Scientist: The target is methylated-DNA--[protein]-cysteine S-methyltransferase.

Target sequence: MPTEFTKKVLMLIKNIPKGKVSTYGRIAKLAGNPKAARQVSWILHSSSKKYNLPWHRVINSRGEISIKSVESKELQKRLLENEMIEINSEFKIDLNKYHWDLQSIEEINTNKKGR

Starting minibinder: MEEFLKLARKYSKFIDLDDEILERGLVAYANMLGGKELSDEQLEEIFIEAMYKVFAEVDDEEQ

Predicted structure:
Amino acid sequence: MPTEFTKKVLMLIKNIPKGKVSTYGRIAKLAGNPKAARQVSWILHSSSKKYNLPWHRVINSRGEISIKSVESKELQKRLLENEMIEINSEFKIDLNKYHWDLQSIEEINTNKKGR
Amino acid sequence: MEEFLKLARKYSKFIDLDDEILERGLVAYANMLGGKELSDEQLEEIFIEAMYKVFAEVDDEEQ
Repeated sequence: MPTEFTKKVLMLIKNIPKGKVSTYGRIAKLAGNPKAARQVSWILHSSSKKYNLPWHRVINSRGEISIKSVESKELQKRLLENEMIEINSEFKIDLNKYHWDLQSIEEINTNKKGR
Repeated sequence: MEEFLKLARKYSKFIDLDDEILERGLVAYANMLGGKELSDEQLEEIFIEAMYKVFAEVDDEEQ
């Protein structure tokens, strides 16, 4: 059984809307441990295939694609551009324009219940 | 050992795995493996869990 933190991280990532992004640190905070950005990165990149995660929608807090290999950076860039997200030649995204404006993880459940 | 390094190379494409992380990861991986004979998929699951523990420790230590 995955931990409660891991379950929250997976739920948050799965629910990032098309055309929006979030950050490793923001997901860590929303999942209950603001210190755990590296754990979020590990969960994302070790589990994306297993859970069919929209991994391309997660970037660093500087608005940058931070995945290491050039091939993976280009793939992430292409996937984001397919969602009409603007990305410059330095792999930067305007977080003010594209960030997912979720205030708390509980908002996912509230929206799910159809207010 | 050989399988650990193969897995480390696989995930280094996505995440920075410096020498300290890899050294701690190998220790955790070896402890969890405990001499068991496992499939490649089970070894990868052990690797993922071992590395998760290391990143959790590092996050607590550095922040």

Colleague: Every structure and binding outcome here is a computed prediction, with no measurement behind it.

Scientist: The first trial makes V58T in the starting binder, our parent sequence. Is predicted binding increased, decreased or unchanged?

Colleague: Decreased. In binder helix 3, V58 only grazes target R38, and threonine just brushes R38 and K35. Next door, binder D59 loses a hydrogen bond to target Q39, so the cost may be indirect.

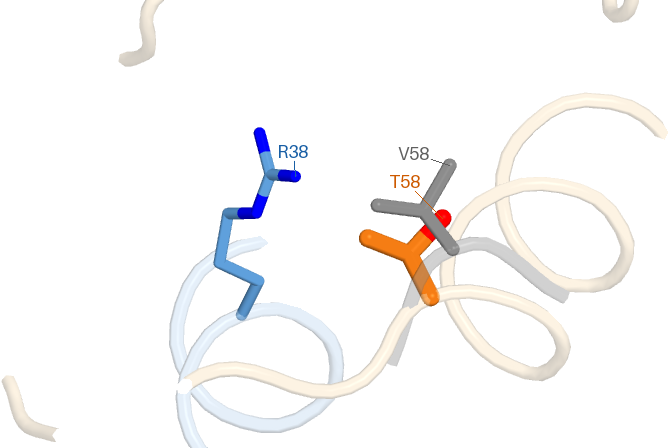
V58T beside target R38, with the old side chain gray, the new one orange and target residues blue. Throughout, dashed lines are the polar contacts of just the one model drawn; the text follows the consensus of the predictions, so the two can differ.

Scientist: Would F14E/V58Y bind less well than the parent sequence?

Colleague: Yes, far less well in the prediction. F14, in binder helix 1, rests against target H45 and I67. Glutamate keeps I67 and adds a backbone hydrogen bond with target K68, but gives up H45. Y58 leans on target R38, while binder K13 and D59 lose hydrogen bonds to target K68 and Q39, respectively. Putting charge beside a nonpolar isoleucine may hurt, though either substitution could be responsible.

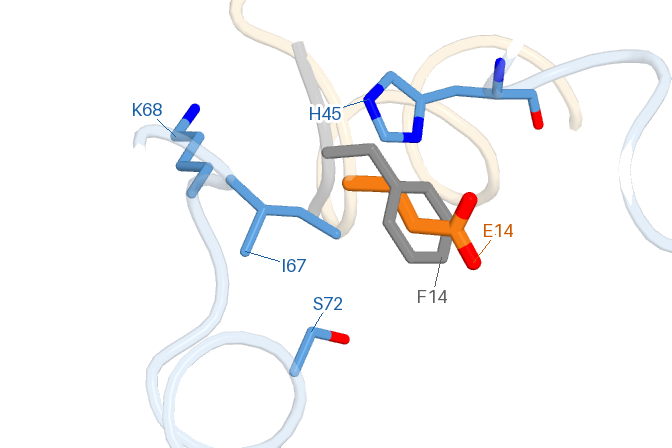
F14E with target H45, I67, K68 and S72.

Scientist: Is binding impaired by I15F?

Colleague: Yes, it is predicted to be severely impaired. Both side chains at this binder loop position touch target S41, W42 and H45, so the contacts don't explain the loss. Perhaps a rigid ring fits the space poorly.

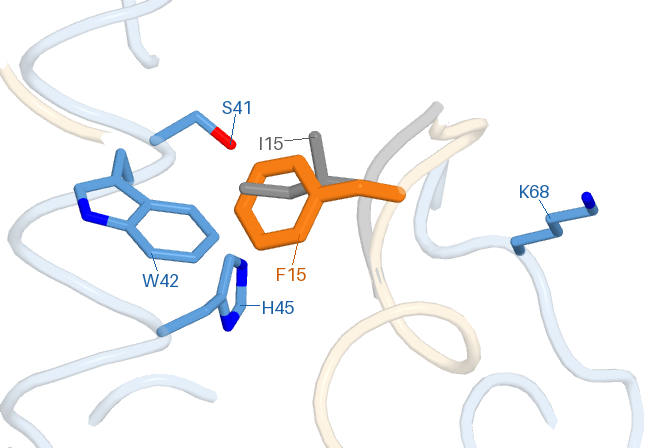
I15F with target S41, W42, H45 and K68.

Scientist: Any binding penalty from K13E/I15Q?

Colleague: Yes, a large predicted penalty, and no reliable complex emerges. K13, in binder helix 1, forms backbone hydrogen bonds with target K68 and S69, while I15 lies against target S41, W42 and H45. Reversing a charge and making a packing residue polar could each contribute.

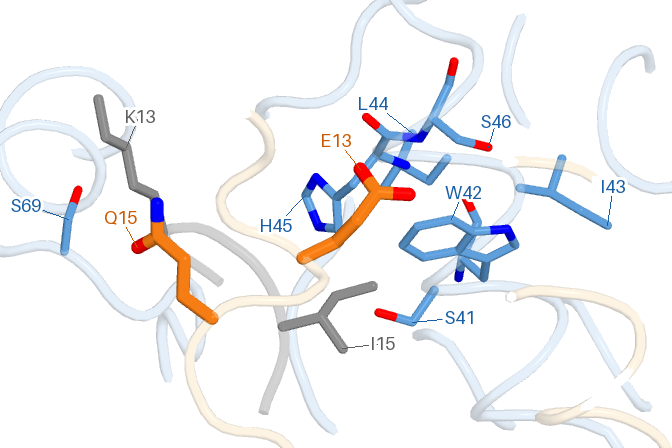
K13E/I15Q overlaid on the parent's pose, near target S41, W42, H45 and S69.

Scientist: Might F14W be expected to bind more poorly?

Colleague: No; predicted binding is similar. Tryptophan keeps target H45 and I67 and also reaches W55 and S72. There seems to be room for a larger ring, but the added contact brings no clear gain, so the parent sequence keeps F14.

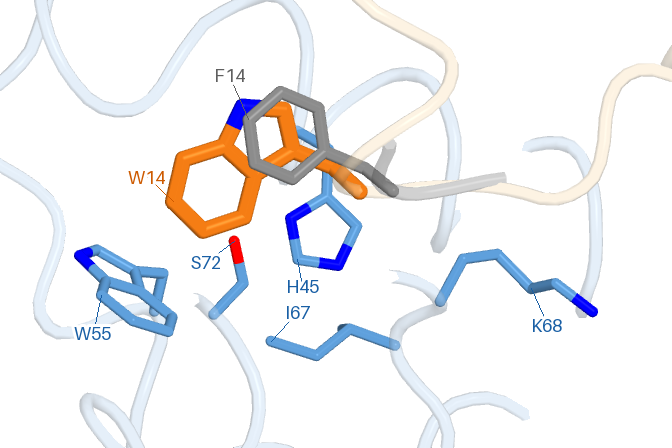
F14W with target H45, W55, I67 and S72.

Scientist: How would you classify the effect of Y11S on binding?

Colleague: Greatly decreased in the model, with no dependable placement on the target. Y11, in binder helix 1, lies against target W42 and S46. Serine retains a hydroxyl but is probably too short to replace the ring's packing.

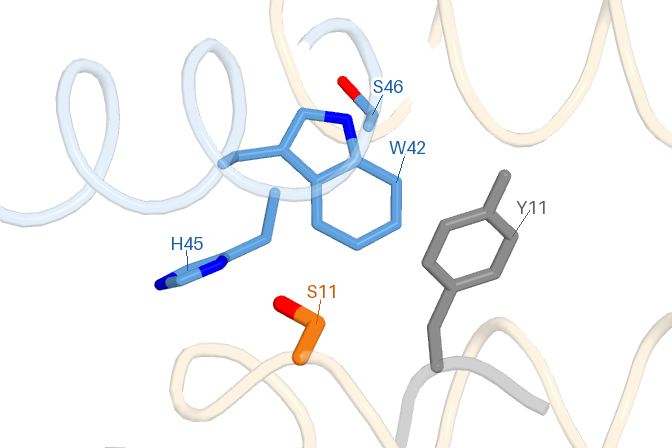
Y11S overlaid on the parent's pose, near target W42, H45 and S46.

Scientist: Would F14L/A56V bind less well than the parent sequence?

Colleague: No, it is predicted to bind better, and it becomes the parent sequence. L14 keeps target H45 and I67 and gains a backbone hydrogen bond with K68. In helix 3, V56 touches target Q39 as alanine did, while binder D59 loses contact with target A36 and its hydrogen bond to the Q39 backbone. Leucine may seat the backbone better, or valine may fill more space; their effects aren't separated.

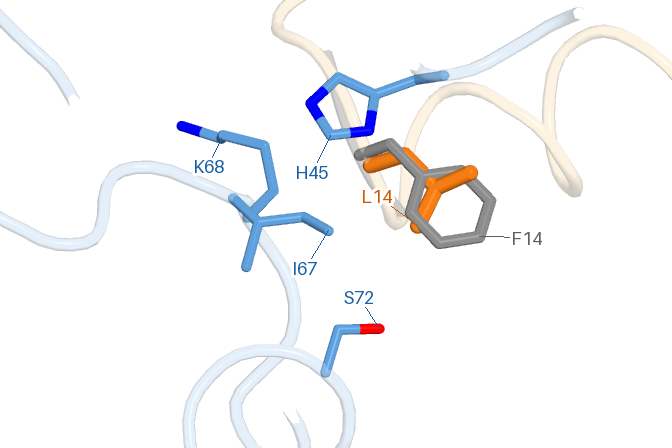
F14L with target H45, I67, K68 and S72.

Scientist: Is binding impaired by F47Q?

Colleague: Yes, heavily, by the prediction, and the bound arrangement is uncertain. F47, in binder helix 3, sits against target W42. A polar amide is probably a poor substitute for a phenyl ring against that broad, mostly nonpolar indole.

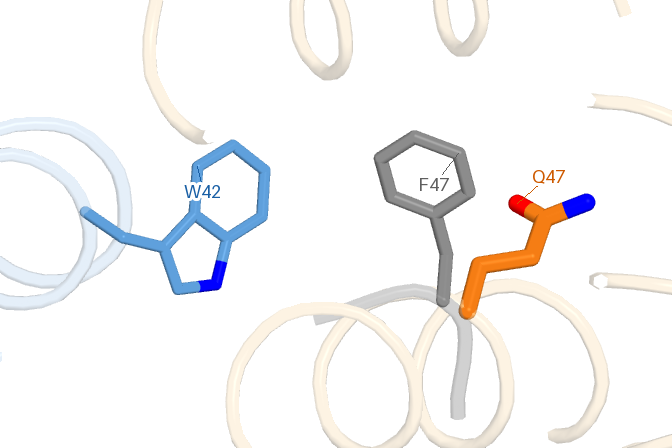
F47Q overlaid on the parent's pose, beside target W42.

Scientist: Any binding penalty from Y11S/S12N?

Colleague: Yes, a steep computed penalty, with no trustworthy pose. Binder S12 only skims target K68, whereas Y11 covers part of target W42 and S46. Y11S alone was very damaging in the earlier parent, so losing the ring could suffice here too.

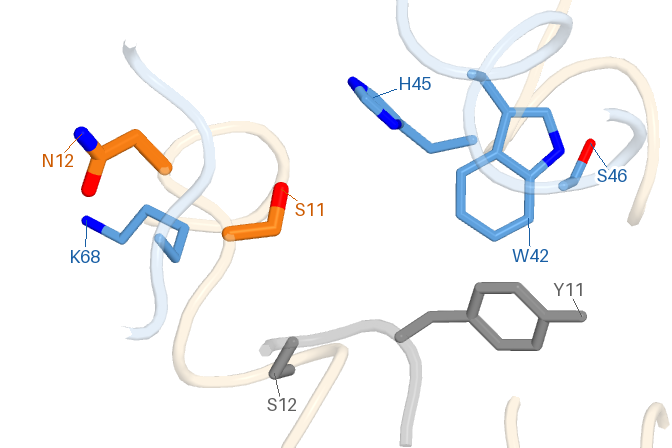
Y11S/S12N overlaid on the parent's pose, near target W42, S46 and K68.

Scientist: Might F47L/I48H be expected to bind more poorly?

Colleague: Yes, much poorer binding is expected, and the variant can't be placed reliably. Both helix 3 residues engage target W42 in the parent: F47 by packing, and I48 through a backbone hydrogen bond. I48 also touches target S46. A smaller residue at 47 or a polar ring at 48 could unsettle that fit.

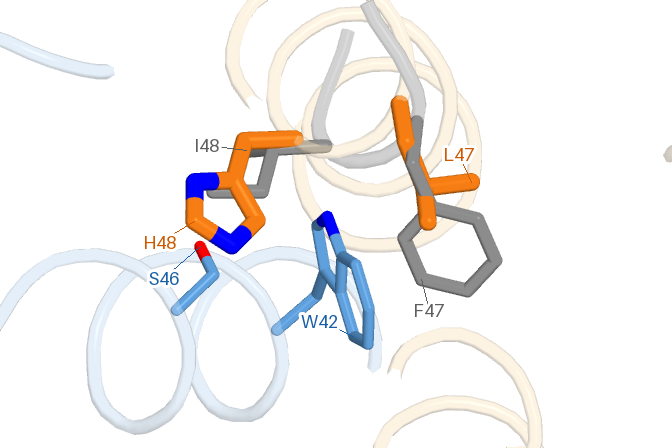
F47L/I48H overlaid on the parent's pose, near target W42 and S46.

Scientist: With K13E/Y52F, is binding increased, decreased or unchanged?

Colleague: Sharply decreased, as modelled. In helix 3, F52 keeps tyrosine's packing against target Q39, W42 and I43, but lacks the hydroxyl and loses the hydrogen bond to Q39. Binder E13 keeps its backbone bond with target S69, yet both it and L14 lose theirs with target K68. A new salt bridge from binder D16 to K68 evidently doesn't compensate. The damage could come from either site.

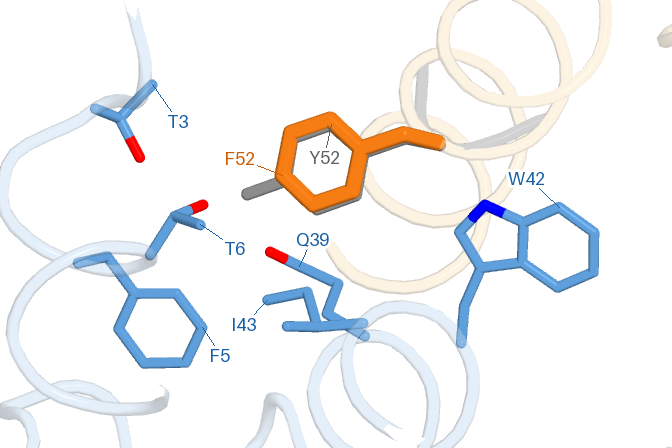
Y52F with target T6, Q39, W42 and I43.

Scientist: Would I15M bind less well than the parent sequence?

Colleague: No, modelled binding is better, so M15 joins L14 and V56 in the parent sequence. I15 was touching target S41 and W42 in this background; methionine reaches H45 as well. Binder L17 and I48 gain packing against target W42, and binder D16 forms a salt bridge with target K68. A flexible, unbranched, nonpolar chain may settle where rigid phenylalanine or polar glutamine cannot.

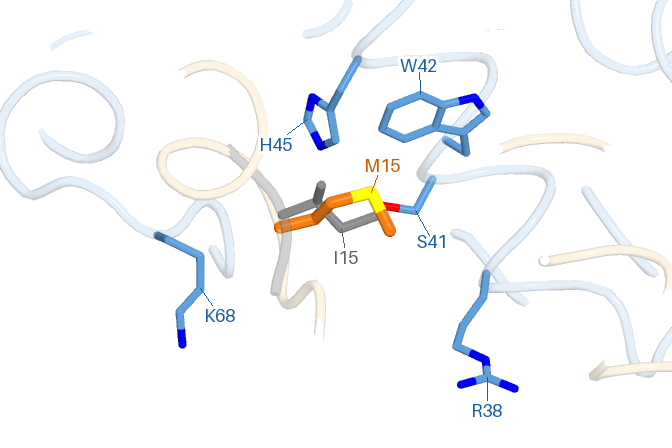
I15M with target S41, W42, H45 and K68.

Scientist: Is binding impaired by F55R/V56Q?

Colleague: Yes, the prediction is badly impaired binding, without a convincing complex. In helix 3, F55 rests on target R38 and W42, and V56 on Q39. Arginine would remove aromatic packing and bring positive charge near R38, a plausible cause, although glutamine's share is unknown.

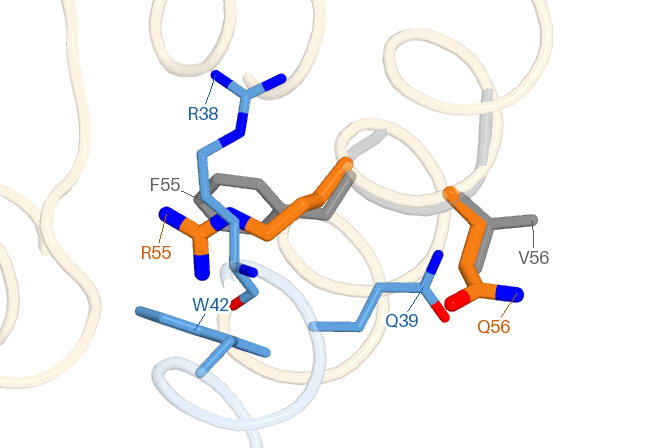
F55R/V56Q overlaid on the parent's pose, near target R38, Q39 and W42.

Scientist: Any binding penalty from G34N?

Colleague: None predicted, and no bonus either. Neither residue in this binder loop makes lasting contact with the target, which probably explains the indifference. The parent sequence keeps G34.

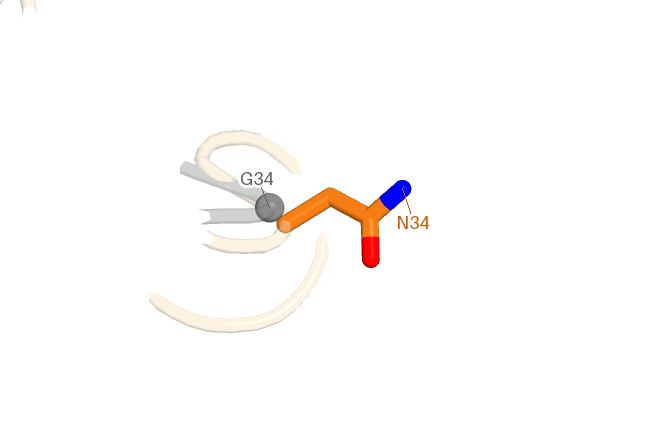
G34N, with no target residue near enough to draw.

Scientist: Might Y11I/I48M be expected to bind more poorly?

Colleague: Yes, far poorer binding is expected, and no pose is dependable. Binder Y11 and I48 both meet target W42 and S46, from different helices. Isoleucine is hydrophobic but may not replace a flat ring, which would agree with Y11S. Methionine at 48 could also be at fault.

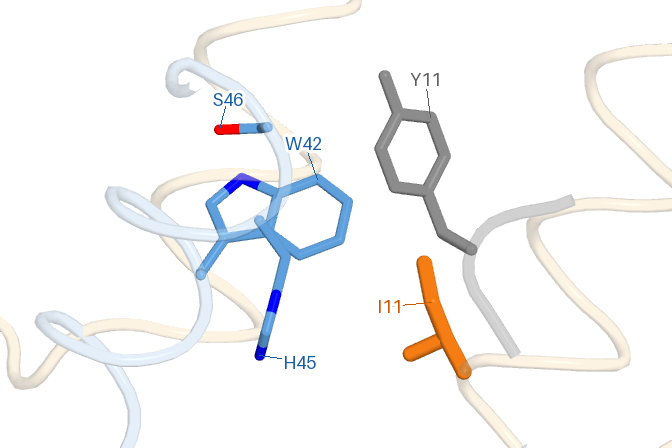
Y11I overlaid on the parent's pose, near target W42, H45 and S46.

Scientist: How would you classify the effect of F55S/D59Y?

Colleague: Predicted binding is greatly decreased, and the binder's placement is unresolved. Serine removes the ring lying against target R38 and W42. Tyrosine replaces an aspartate that, in this parent, forms a salt bridge with target R38 and a hydrogen bond with Q39. Losing either the packing or the charge pairing could matter.

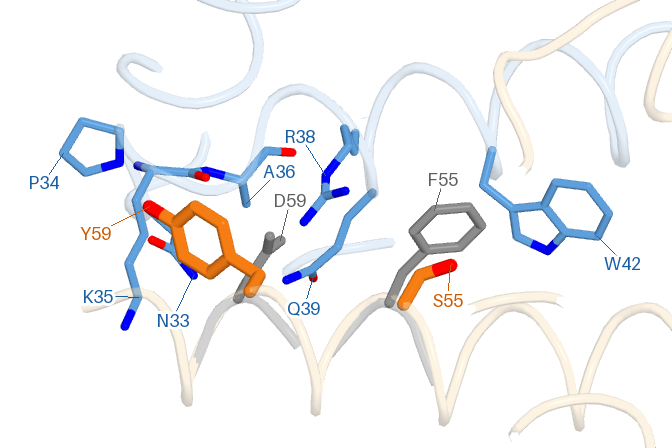
F55S/D59Y overlaid on the parent's pose, near target R38, Q39 and W42.

Scientist: Would K13S/Y52D bind less well than the parent sequence?

Colleague: Yes, much less well, as computed. S13 preserves the backbone bonds with target K68 and S69. Y52 was hydrogen bonding to target T6 and Q39 and packing against Q39, W42 and I43; the short, charged aspartate offers only a hydrogen bond to W42. Binder L14 also lets go of target I67 and K68, and L17 of W42, though binder Y11 and F55 pick up target H45 and Q39, respectively. I suspect Y52D, but it isn't isolated.

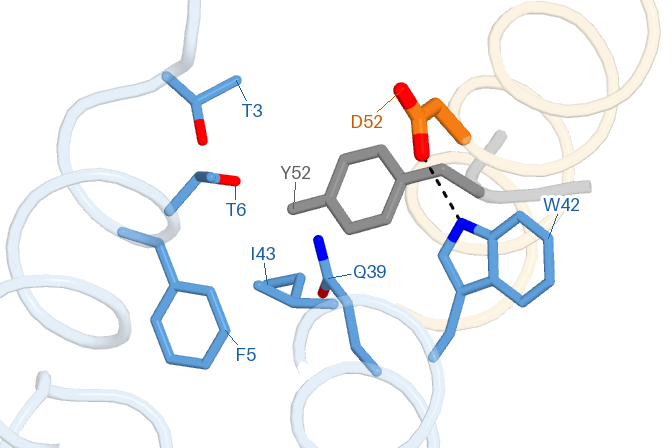
Y52D with target T6, Q39, W42 and I43.

Scientist: Is binding impaired by D16W/Y52L?

Colleague: Yes, strongly in the model, and the binder adopts a different pose. Loop residue 16 trades its salt bridge with target K68 for packing against target S48 and K49. L52 meets target R38, S41 and W42, without tyrosine's hydrogen bonds to T6 and Q39. Those lost polar contacts may have helped orient the binder.

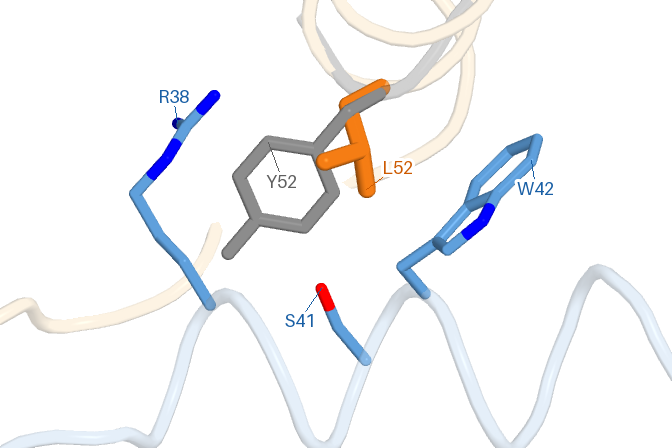
Y52L near target R38, S41 and W42, with the old binder laid onto the new pose.

Scientist: Any binding penalty from F47L alone?

Colleague: Yes, a large one is predicted, with no reliable bound structure. Leucine is nonpolar, yet like glutamine it fails to replace F47 against target W42. That suggests the ring's size and shape matter beyond hydrophobicity.

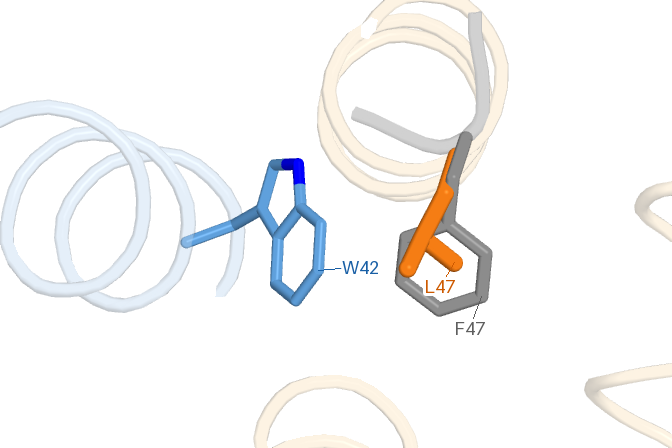
F47L overlaid on the parent's pose, beside target W42.

Scientist: Which design comes out best overall?

Colleague: F14L/I15M/A56V, which has a confidently modelled interface and is predicted to bind far better than the start.

Its sequence: MEEFLKLARKYSKLMDLDDEILERGLVAYANMLGGKELSDEQLEEIFIEAMYKVFVEVDDEEQ

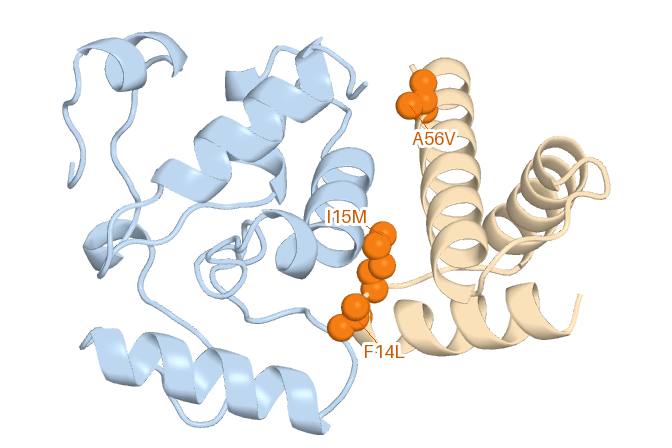
The whole final complex, target pale blue and binder pale orange, with the F14L/I15M/A56V side chains as orange spheres.

Scientist: So what does this target want from a binder?

Colleague: The predictions favor a largely nonpolar enclosure for target W42, built from binder Y11, M15, L17, F47, I48, M51, Y52 and F55. Single substitutions give the clearest support for aromatic rings at 11 and 47 and flexible methionine at 15. Keeping I48, Y52 and F55 also looks wise, though that evidence comes from paired substitutions. Binder position 14 suits a hydrophobic side chain against target H45 and I67, with leucine favored in combination with V56.

Around that core, the favored design has backbone hydrogen bonds from binder 13 and 14 to the target's K68–S69 loop, and a tyrosine at 52 hydrogen bonding to target T6 and Q39. Its acidic residues meet positive charges: binder D16 pairs with target K68, and binder D59 and E62 with target R38.

The predictions argue against shrinking the rings around W42, replacing them with polar or charged groups, or putting phenylalanine at 15. Extra contact alone, as with tryptophan at 14, need not improve predicted binding.